The binder covers a patch of the bacterial small ribosomal subunit protein uS5 where strands, helices and loops meet. This surface mixes exposed aromatic and aliphatic side chains with many lysines and arginines and a few acids.

The target sequence: MEINRDEFKEVVVNIGRVTKVVKGGRRFRFNALVVVGNKNGLVGFGLGKAKEVPDAIKKAVDDAFKNIIKVNVKGTTIAHDIEHKYNASKILLKPASEGTGVIAGGSARPVIELAGIKDILTKSLGSNNPYNVVRATIDALSRIKA

The starting design, an antibody Fv: VH: QVQLVQSGAEVKKPGSSVKVSCKASGYDVSYHPMHWVRQAPGQGLEWIGYIDSFDGSTEYNQKFKDKATITADESTNTAYMELSSLRSEDTAVYYCARERNLILYWGQGTLVTVSS VL: DIQMTQSPSTLSASVGDRVTITCSASSSVYDVHWYQQKPGKAPKLLIYTTDKLESGVPARFSGSGSGTEFTLTISSLQPDDFATYYCHQYDPSLVTFGQGTKVEVK

Co-folded model of the target and the binder:
């Protein structure tokens, strides 16, 4: 599959700070969680770690483009219900009629919107950890059948 | 490209412990969950657990919760599984496997033999 | 926990035969993957997401199923296909494998 990055939008979902103990003291490392998508059935997420935020984001974007999935979008929604759990997070996705909008909170919303889904019902259960929620949502969408 | 290379075979006495390594190359070990699966001689595949080393989360098959400890070292890009209180029934090939998009991609396996 | 039961446990077949392996789940699952394993080797992915063929896998392999019943089919068995086959479920519960189906020379 050929990916044209110019057609993709990028959303930074989370920036975390991690303390690294090194010789001579403490250094901060940043981790970044990024979602990329073309709003036409292609979406992915990526992770990046670096000494500085911009570098972490760049790495996360590059990583996201290595992990693009194709989502079977049916019109403005999805074809069927699905649920998926990753770590302590569980996501439920349900089809919705045209005009409902994206009913999603937090970190699931950018995944769904960048996939090109305009109408969907979602529910997030358990941990609200952005990484786990994004991963669970991506994995759920990858399993939607045509 | 992406490779998982496991440590060599081990022969252990009952009651001892063993630590199997799984060195990843071609990707950062913290970007994908790493699973461990065992296969006793002539038997099927049995899932042990995984580590998501990005946030340090682990999940274990309940059968192995008190037997196995899964860790990872980002600086060496290596995952580990330690088995404690070894018994003869722990004799098996142990595989690491990285998960990408819900699919497992396997290392070559490490034979652990437990005999007196 | 979901139990995955494969049938048959052992299958004797000849080159050219159509081979069908079934994987039954103790409760409904969304999808399974199928792996092939030869002696002394790690498992290798054949079919992902129930019916999608992995790159480089011959077209004689196919998968189907839903709910609690899933099938791997080899349309015309080749010498390279004598191996053990495993189904793998990953949702909605923890990872589990079927016990395996050994396909051996008749």
């Amino acid at each position: 599959m050929e990916i044209n990055r110019d057609e993709f939008k990028e959303v930074v979902v989370n920036i975390g700070r991690v303390t690294k103990v090194v010789k001579g003291g403490r250094r901060f490392r940043f981790n970044a969680l990024v979602v990329v998508g073309n709003k036409n059935g292609l979406v992915g997420f990526g992770l990046g770690k670096a000494k500085e935020v911009p570098d972490a984001i760049k790495k996360a974007v590059d990583d996201a483009f290595k992990n693009i999935i194709k989502v079977n979008v049916k019109g403005t929604t999805i074809a069927h219900d699905i649920e998926h759990k990753y770590n302590a997070s569980k996501i439920l996705l349900k089809p919705a009629s045209e005009g409902t909008g994206v009913i999603a909170g937090g970190s699931a919303r950018p995944v769904i919107e960048l996939a090109g889904i305009k109408d969907i019902l979602t529910k997030s259960l358990g941990s609200n950890n952005p990484y786990n929620v994004v991963r669970a949502t991506i994995d759920a969408l990858s399993r939607i059948k045509a | 490209q992406v490779q998982l290379v496991q440590s060599g075979a081990e022969v252990k006495k009952p009651g001892s412990s063993v630590k199997v390594s799984c060195k990843a190359s071609g990707y950062d070990v913290s970007y994908h969950p790493m699973h461990w699966v065992r296969q006793a001689p002539g038997q099927g595949l049995e899932w042990i657990g995984y580590i998501d080393s990005f946030d340090g989360s682990t999940e274990y098959n309940q059968k192995f919760k008190d037997k196995a400890t899964i860790t990872a070292d980002e600086s060496t890009n290596t995952a580990y599984m330690e088995l404690s209180s070894l018994r003869s029934e722990d004799t098996a090939v142990y595989y690491c496997a990285r998960e990408r998009n819900l699919i497992l991609y396997w290392g070559q396996g490490t034979l652990v033999t437990v005999s007196s | 926990d979901i139990q995955m039961t494969q049938s048959p446990s052992t299958l004797s077949a000849s080159v050219g035969d159509r081979v069908t392996i079934t994987c039954s789940a103790s409760s409904s699952v969304y999808d399974v993957h199928w792996y092939q394993q030869k002696p002394g080797k790690a498992p290798k992915l054949l079919i992902y997401t129930t019916d999608k063929l992995e790159s480089g896998v011959p077209a004689r392999f196919s998968g189907s199923g839903s709910g609690t019943e899933f099938t791997l089919t080899i349309s015309s068995l080749q010498p390279d296909d004598f191996a053990t086959y495993y189904c793998h479920q990953y949702d909605p519960s923890l990872v589990t494998f079927g016990q395996g189906t050994k396909v051996e020379v008749k």

Residues are numbered sequentially along each chain, with no antibody numbering scheme. All the structures and binding outcomes here come from computation, and none has been measured. Each variant is compared with its parent, the best design up to that point.

## Light-chain Y30F

Light-chain Y30, in CDR-L1, rests against the target's I82 and R143, and its backbone hydrogen-bonds to K145. What happens when Y30F removes its hydroxyl?

The edit is predicted to weaken binding sharply, so the parent stays. Phenylalanine makes the same contacts, and heavy-chain R100 even gains one with the target's N67. The contacts do not explain the loss, though the hydroxyl may suit these polar surroundings.

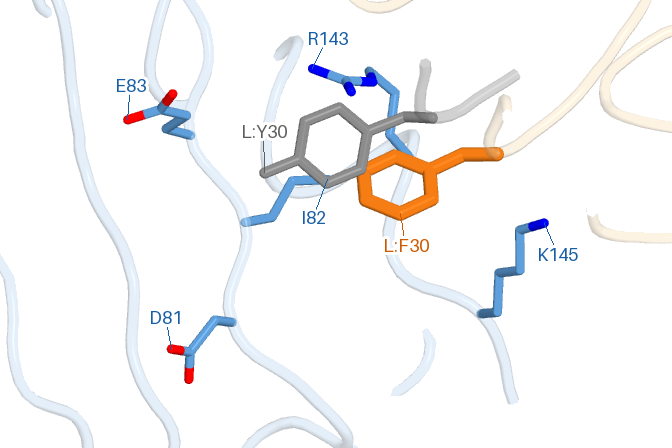
Light-chain Y30F near target I82, R143 and K145, with the old side chain in gray, the new one in orange and target residues in blue. Dashes in these pictures mark polar contacts in a single prediction; some don't hold up in repeat predictions, and the text doesn't count them.

## Heavy-chain P33S

Heavy-chain P33, in CDR-H1, lies against the target's Y86 and R135. How does a small polar residue fare there, with P33S?

This change is computed to be highly unfavorable and is dropped. The model cannot place the antibody with confidence, so there are no new contacts to read. Serine may offer too little nonpolar surface to the ring of Y86.

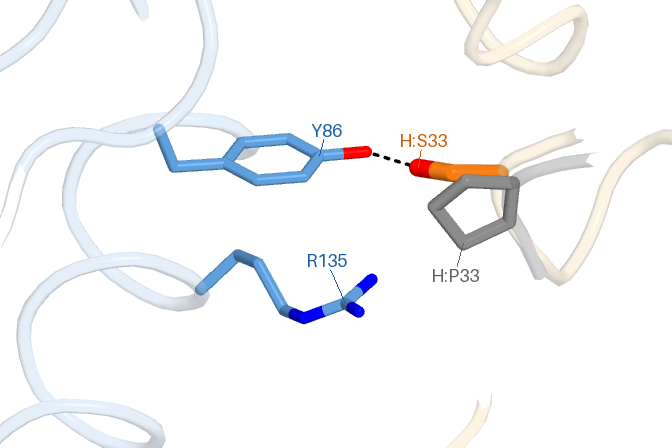
Heavy-chain P33S beside target Y86 and R135.

## Heavy-chain F54W

In CDR-H2, heavy-chain F54 sits against the target's N31, L47 and Y131. What does a larger ring do, with F54W?

Tryptophan is predicted to improve binding, and this variant becomes the parent. W54 keeps the old contacts and also reaches the target's G48. Glycine leaves the strand's surface open, and the broad indole probably covers more of it.

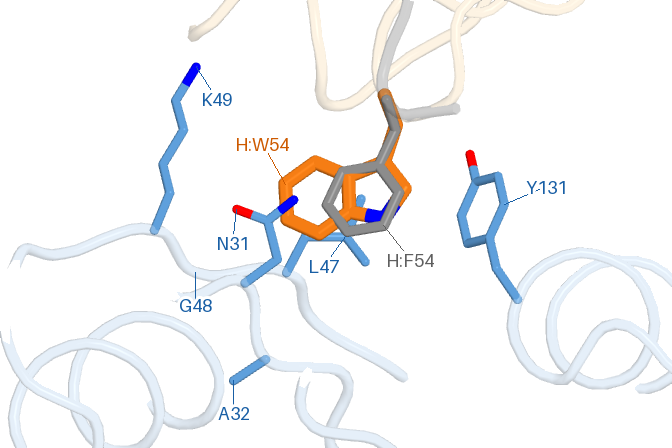
Heavy-chain F54W among target N31, L47, G48 and Y131.

## Heavy-chain W54F and light-chain Y30K

Heavy-chain W54 now spans the target's N31, L47, G48 and Y131, while light-chain Y30 contacts I82, R143 and K145. What comes of pairing heavy-chain W54F with light-chain Y30K?

The pair is predicted to destabilize the complex severely, and neither edit is kept. F54 loses G48, and K30 retains only R143, which puts one positive side chain against another. Going back to phenylalanine presumably gives up the earlier gain, and the lysine may add to the cost.

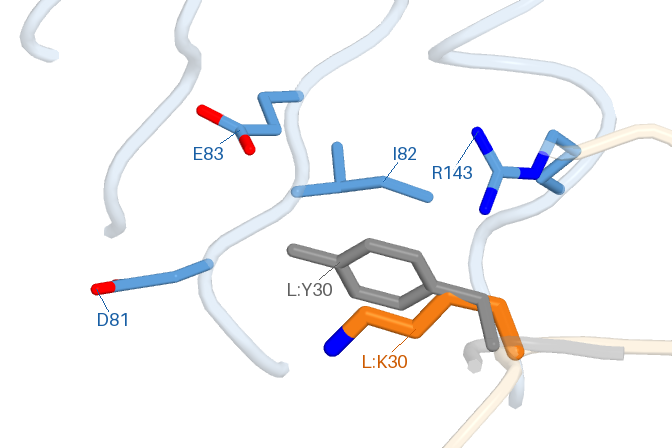
Light-chain Y30K near target I82, E83 and R143.

## Heavy-chain W54V

Heavy-chain W54V puts a compact, branched side chain where the indole meets the target's N31, L47, G48 and Y131. How does it compare?

Valine is predicted to impair binding greatly, so tryptophan stays. V54 touches only Y131. Nearby, heavy-chain Y31 picks up contacts with the target's K49, while heavy-chain D28 loses its salt bridge to that lysine. The order of tryptophan, phenylalanine and valine suggests that this position rewards a broad, flat surface.

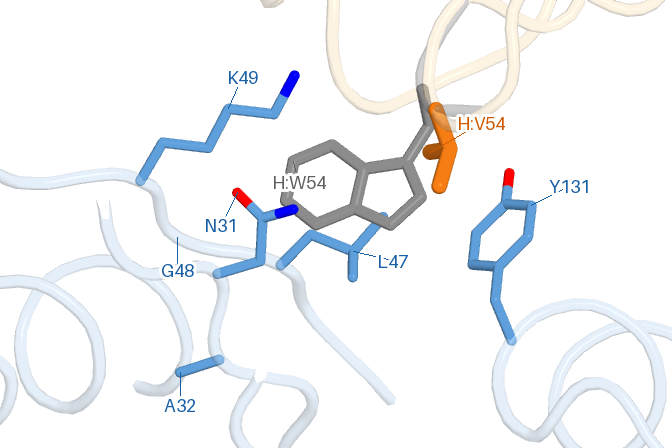
Heavy-chain W54V with target N31, L47, G48 and Y131.

## Heavy-chain P33V and D55T

Heavy-chain P33 contacts the target's Y86 and R135, and heavy-chain D55 leans on Y131. What if P33V and D55T are made together?

The combination is predicted to strengthen binding, and both edits carry forward. V33 stays on Y86 but leaves R135, which now forms a salt bridge with heavy-chain E99. T55 remains against Y131. Valine supplies nonpolar surface that serine lacked, and threonine may suit an aromatic neighbor better than a charged aspartate does, but the credit cannot be divided between them.

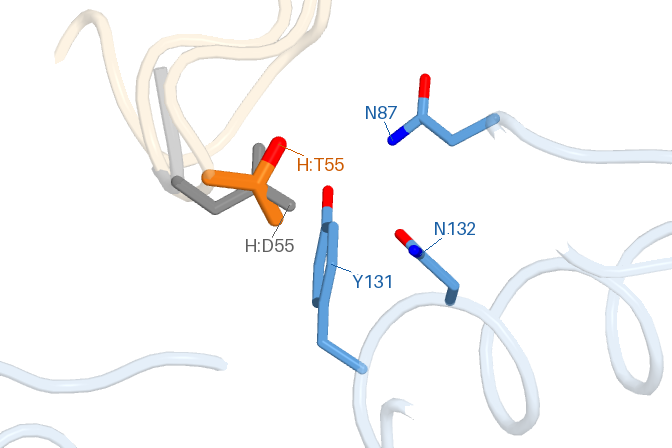
Heavy-chain D55T near target N87, Y131 and N132.

## Light-chain T49S

Light-chain T49, in CDR-L2, only grazes the target's S142 and R143. Does trimming its methyl group with T49S matter?

Predicted binding is essentially unchanged, and the parent is retained. S49 has no consistent contact with the target. A residue this far toward the rim probably has little to lose.

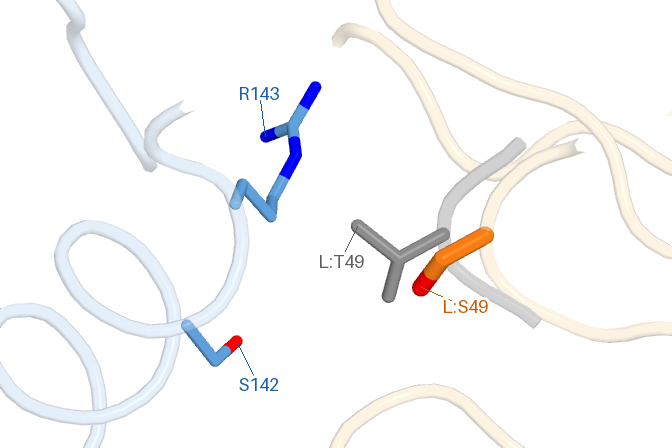
Light-chain T49S beside target S142 and R143.

## Heavy-chain Y31D and R100Q

Heavy-chain Y31 lies against the target's L47, K49 and D63 and hydrogen-bonds to the K49 backbone. In CDR-H3, heavy-chain R100 contacts F45 and N67 and forms a salt bridge with D63. How does the interface respond to Y31D plus R100Q?

Together they are computed to be strongly unfavorable and are set aside. D31 gives up the tyrosine's contacts and sits close to the target's D63, while Q100 hydrogen-bonds to N67 and the K66 backbone. D63 thus loses a positive partner and gains a negative neighbor. That is a plausible cause, though neither edit is tested alone.

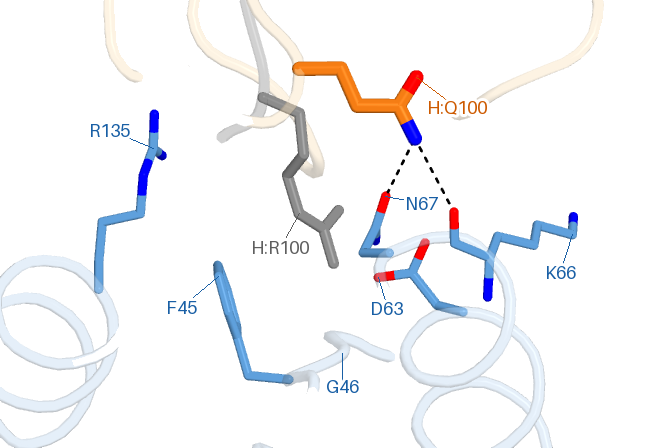
Heavy-chain R100Q among target F45, D63, K66 and N67.

## Heavy-chain Y50T and light-chain D31W

Heavy-chain Y50 hydrogen-bonds to the target's N87, and light-chain D31 forms a salt bridge with K145. What follows from shrinking the first with Y50T and enlarging the second with D31W?

Binding is predicted to weaken a great deal, and the parent stands. T50 makes no lasting target contact. W31 lies against the target's R143, and light-chain D91 loses its salt bridge to that arginine. Tryptophan may crowd out the charge pairing, but the lost hydrogen bond to N87 could matter too.

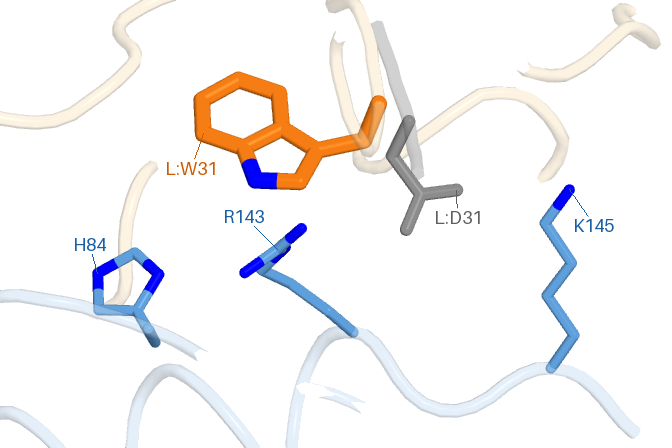
Light-chain D31W near target H84, R143 and K145.

## Heavy-chain Y31L

Heavy-chain Y31 touches the target's L47, K49 and D63. What does an aliphatic replacement, Y31L, do on its own?

The edit is computed to be roughly neutral and is not adopted. L31 keeps only L47, while heavy-chain W54 gains contact with the target's G48. The tyrosine's other contacts appear to be dispensable, or are offset by that adjustment.

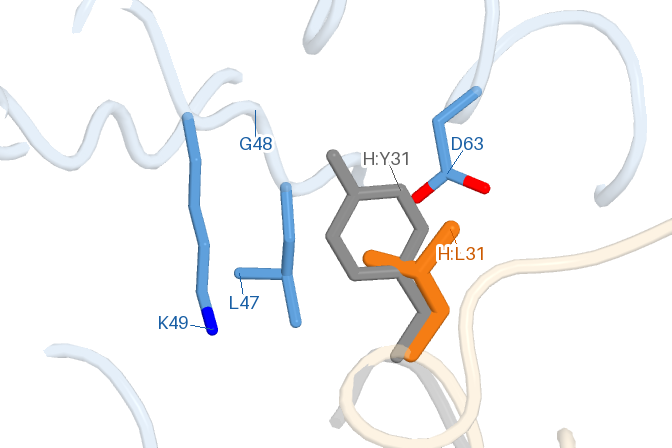
Heavy-chain Y31L with target L47, G48, K49 and D63.

## Heavy-chain S57H

Heavy-chain S57, in CDR-H2, just brushes the target's N87. How does the bulkier S57H fare?

Histidine is predicted to stabilize the complex, giving a new parent. H57 settles against N87, and its polar ring probably fills space that serine left open beside this loop. The gain comes even though light-chain D31 loses its salt bridge with the target's K145.

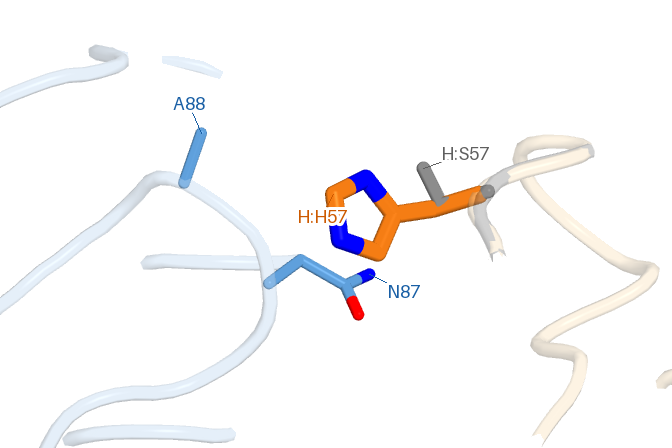
Heavy-chain S57H beside target N87 and A88.

## Heavy-chain E99Q

Heavy-chain E99 holds the target's R135 through a salt bridge and a backbone hydrogen bond, but it also sits near the like charge of D139. What is the net effect of neutralizing it with E99Q?

The edit is predicted to impair binding, so glutamate remains. Q99 makes only faint contact with R135 and D139, and heavy-chain R100 lets go of the target's F45 and D63. The attraction to R135 seems to outweigh any repulsion from D139.

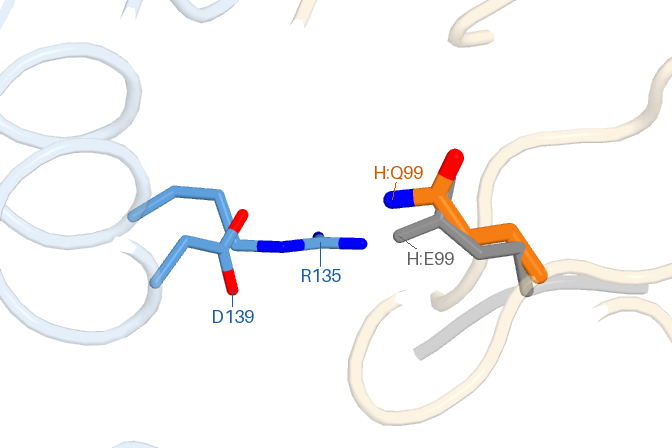
Heavy-chain E99Q with target R135 and D139.

## Heavy-chain Y31H

In the current parent, heavy-chain Y31 contacts the target's L47, K49 and D63 and hydrogen-bonds to the L47 backbone. What about a smaller, polar ring, with Y31H?

Predicted binding stays about level, and the parent is kept. Like leucine, H31 holds on to L47 alone, which suggests that covering L47 is enough here. Heavy-chain R100 also trades the target's F45 and D63 for K66 and N67, so its salt bridge may not be essential.

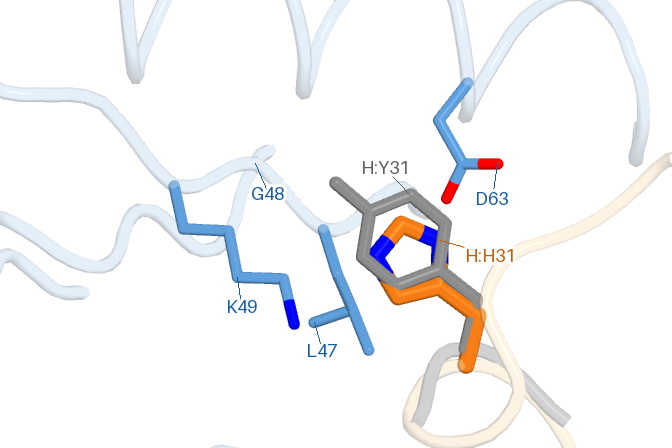
Heavy-chain Y31H with target L47, G48, K49 and D63.

## Heavy-chain N101Q and L102F

In CDR-H3, heavy-chain N101 touches the target's I69, and L102 sits among H84, D139 and R143. What happens when N101Q and L102F enlarge both?

The pair is computed to make little difference and is not carried forward. Q101 only skims the target's N67, I68 and I69, while F102 keeps the leucine's contacts. There seems to be room for a ring, although opposing effects of the two edits could be canceling.

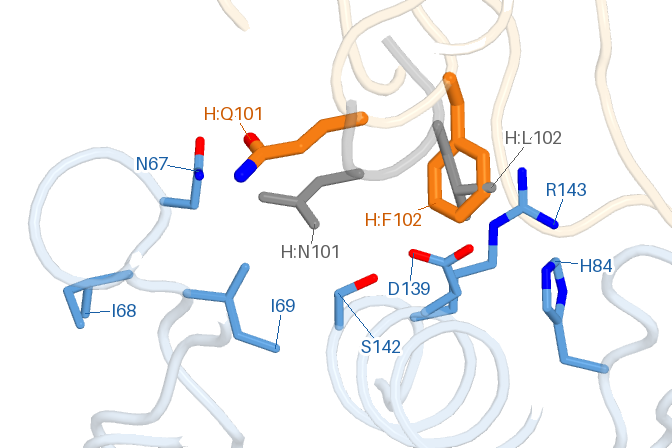
Heavy-chain N101Q and L102F near target I69, H84, D139 and R143.

## Heavy-chain D52N and light-chain Y30K

Heavy-chain D52 hydrogen-bonds to the target's Y86 and N87 and lies against Y131. Light-chain Y30 contacts I82, R143 and K145, and in this parent it also hydrogen-bonds to the E83 backbone. How do D52N and Y30K fare together?

They are predicted to destabilize the complex badly, and both are discarded. No reliable binding arrangement emerges, so the cause is uncertain. Both edits make the antibody more positive against a surface rich in basic residues, and asparagine may disrupt the hydrogen bonds that aspartate accepted.

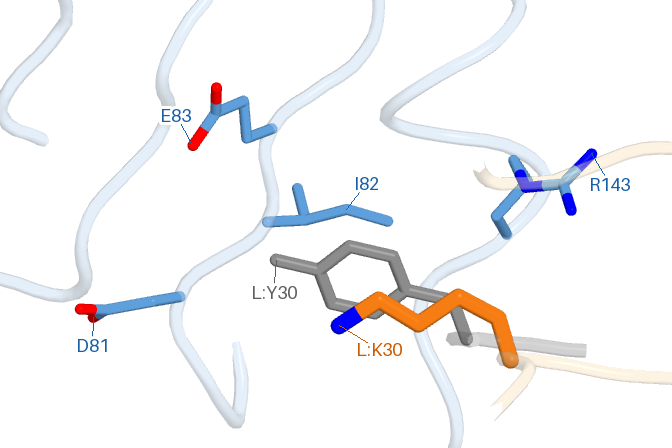
Light-chain Y30K with target D81, I82, E83 and R143.

## What this target wants

The best design overall is the S57H variant, which carries heavy-chain P33V, F54W, D55T and S57H and an unchanged light chain. It is predicted to bind far more strongly than the starting design, with a confidently modelled interface.

The final sequence: VH: QVQLVQSGAEVKKPGSSVKVSCKASGYDVSYHVMHWVRQAPGQGLEWIGYIDSWTGHTEYNQKFKDKATITADESTNTAYMELSSLRSEDTAVYYCARERNLILYWGQGTLVTVSS VL: DIQMTQSPSTLSASVGDRVTITCSASSSVYDVHWYQQKPGKAPKLLIYTTDKLESGVPARFSGSGSGTEFTLTISSLQPDDFATYYCHQYDPSLVTFGQGTKVEVK

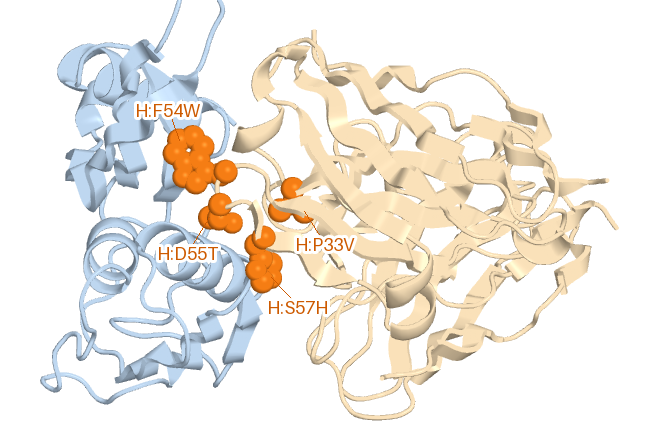
The final complex, with the target in pale blue, the binder in pale orange and the side chains that differ from the start as orange spheres.

The predictions favor a large aromatic at heavy-chain 54, spread over the target's N31, L47 and Y131, and a histidine at heavy-chain 57 against N87. They favor a nonpolar side chain at heavy-chain 33 against Y86, with valine there and threonine at 55 supported as a pair. At light-chain 30, beside I82 and R143, tyrosine is preferred even to phenylalanine.

Around this packing, the modelled interface meets the target's positive charges with acids. Heavy-chain E99 pairs with R135, the only one of these pairings tested by a single edit. Heavy-chain D28 and E74 pair with K49, heavy-chain E59 with K85, and light-chain D31 and D91 with R143. Heavy-chain Y50 and D52 hydrogen-bond to N87 and are sensible to keep, though each was changed only alongside another edit.

There is predicted latitude at light-chain 49, at heavy-chain 31 for uncharged residues that cover L47, and perhaps at heavy-chain 101 and 102. The predictions disfavor a small side chain at heavy-chain 54, serine at heavy-chain 33 and neutralizing heavy-chain E99. Evidence from paired edits also argues against placing an acid beside the target's D63, or a lysine or bulky tryptophan in CDR-L1 beside R143.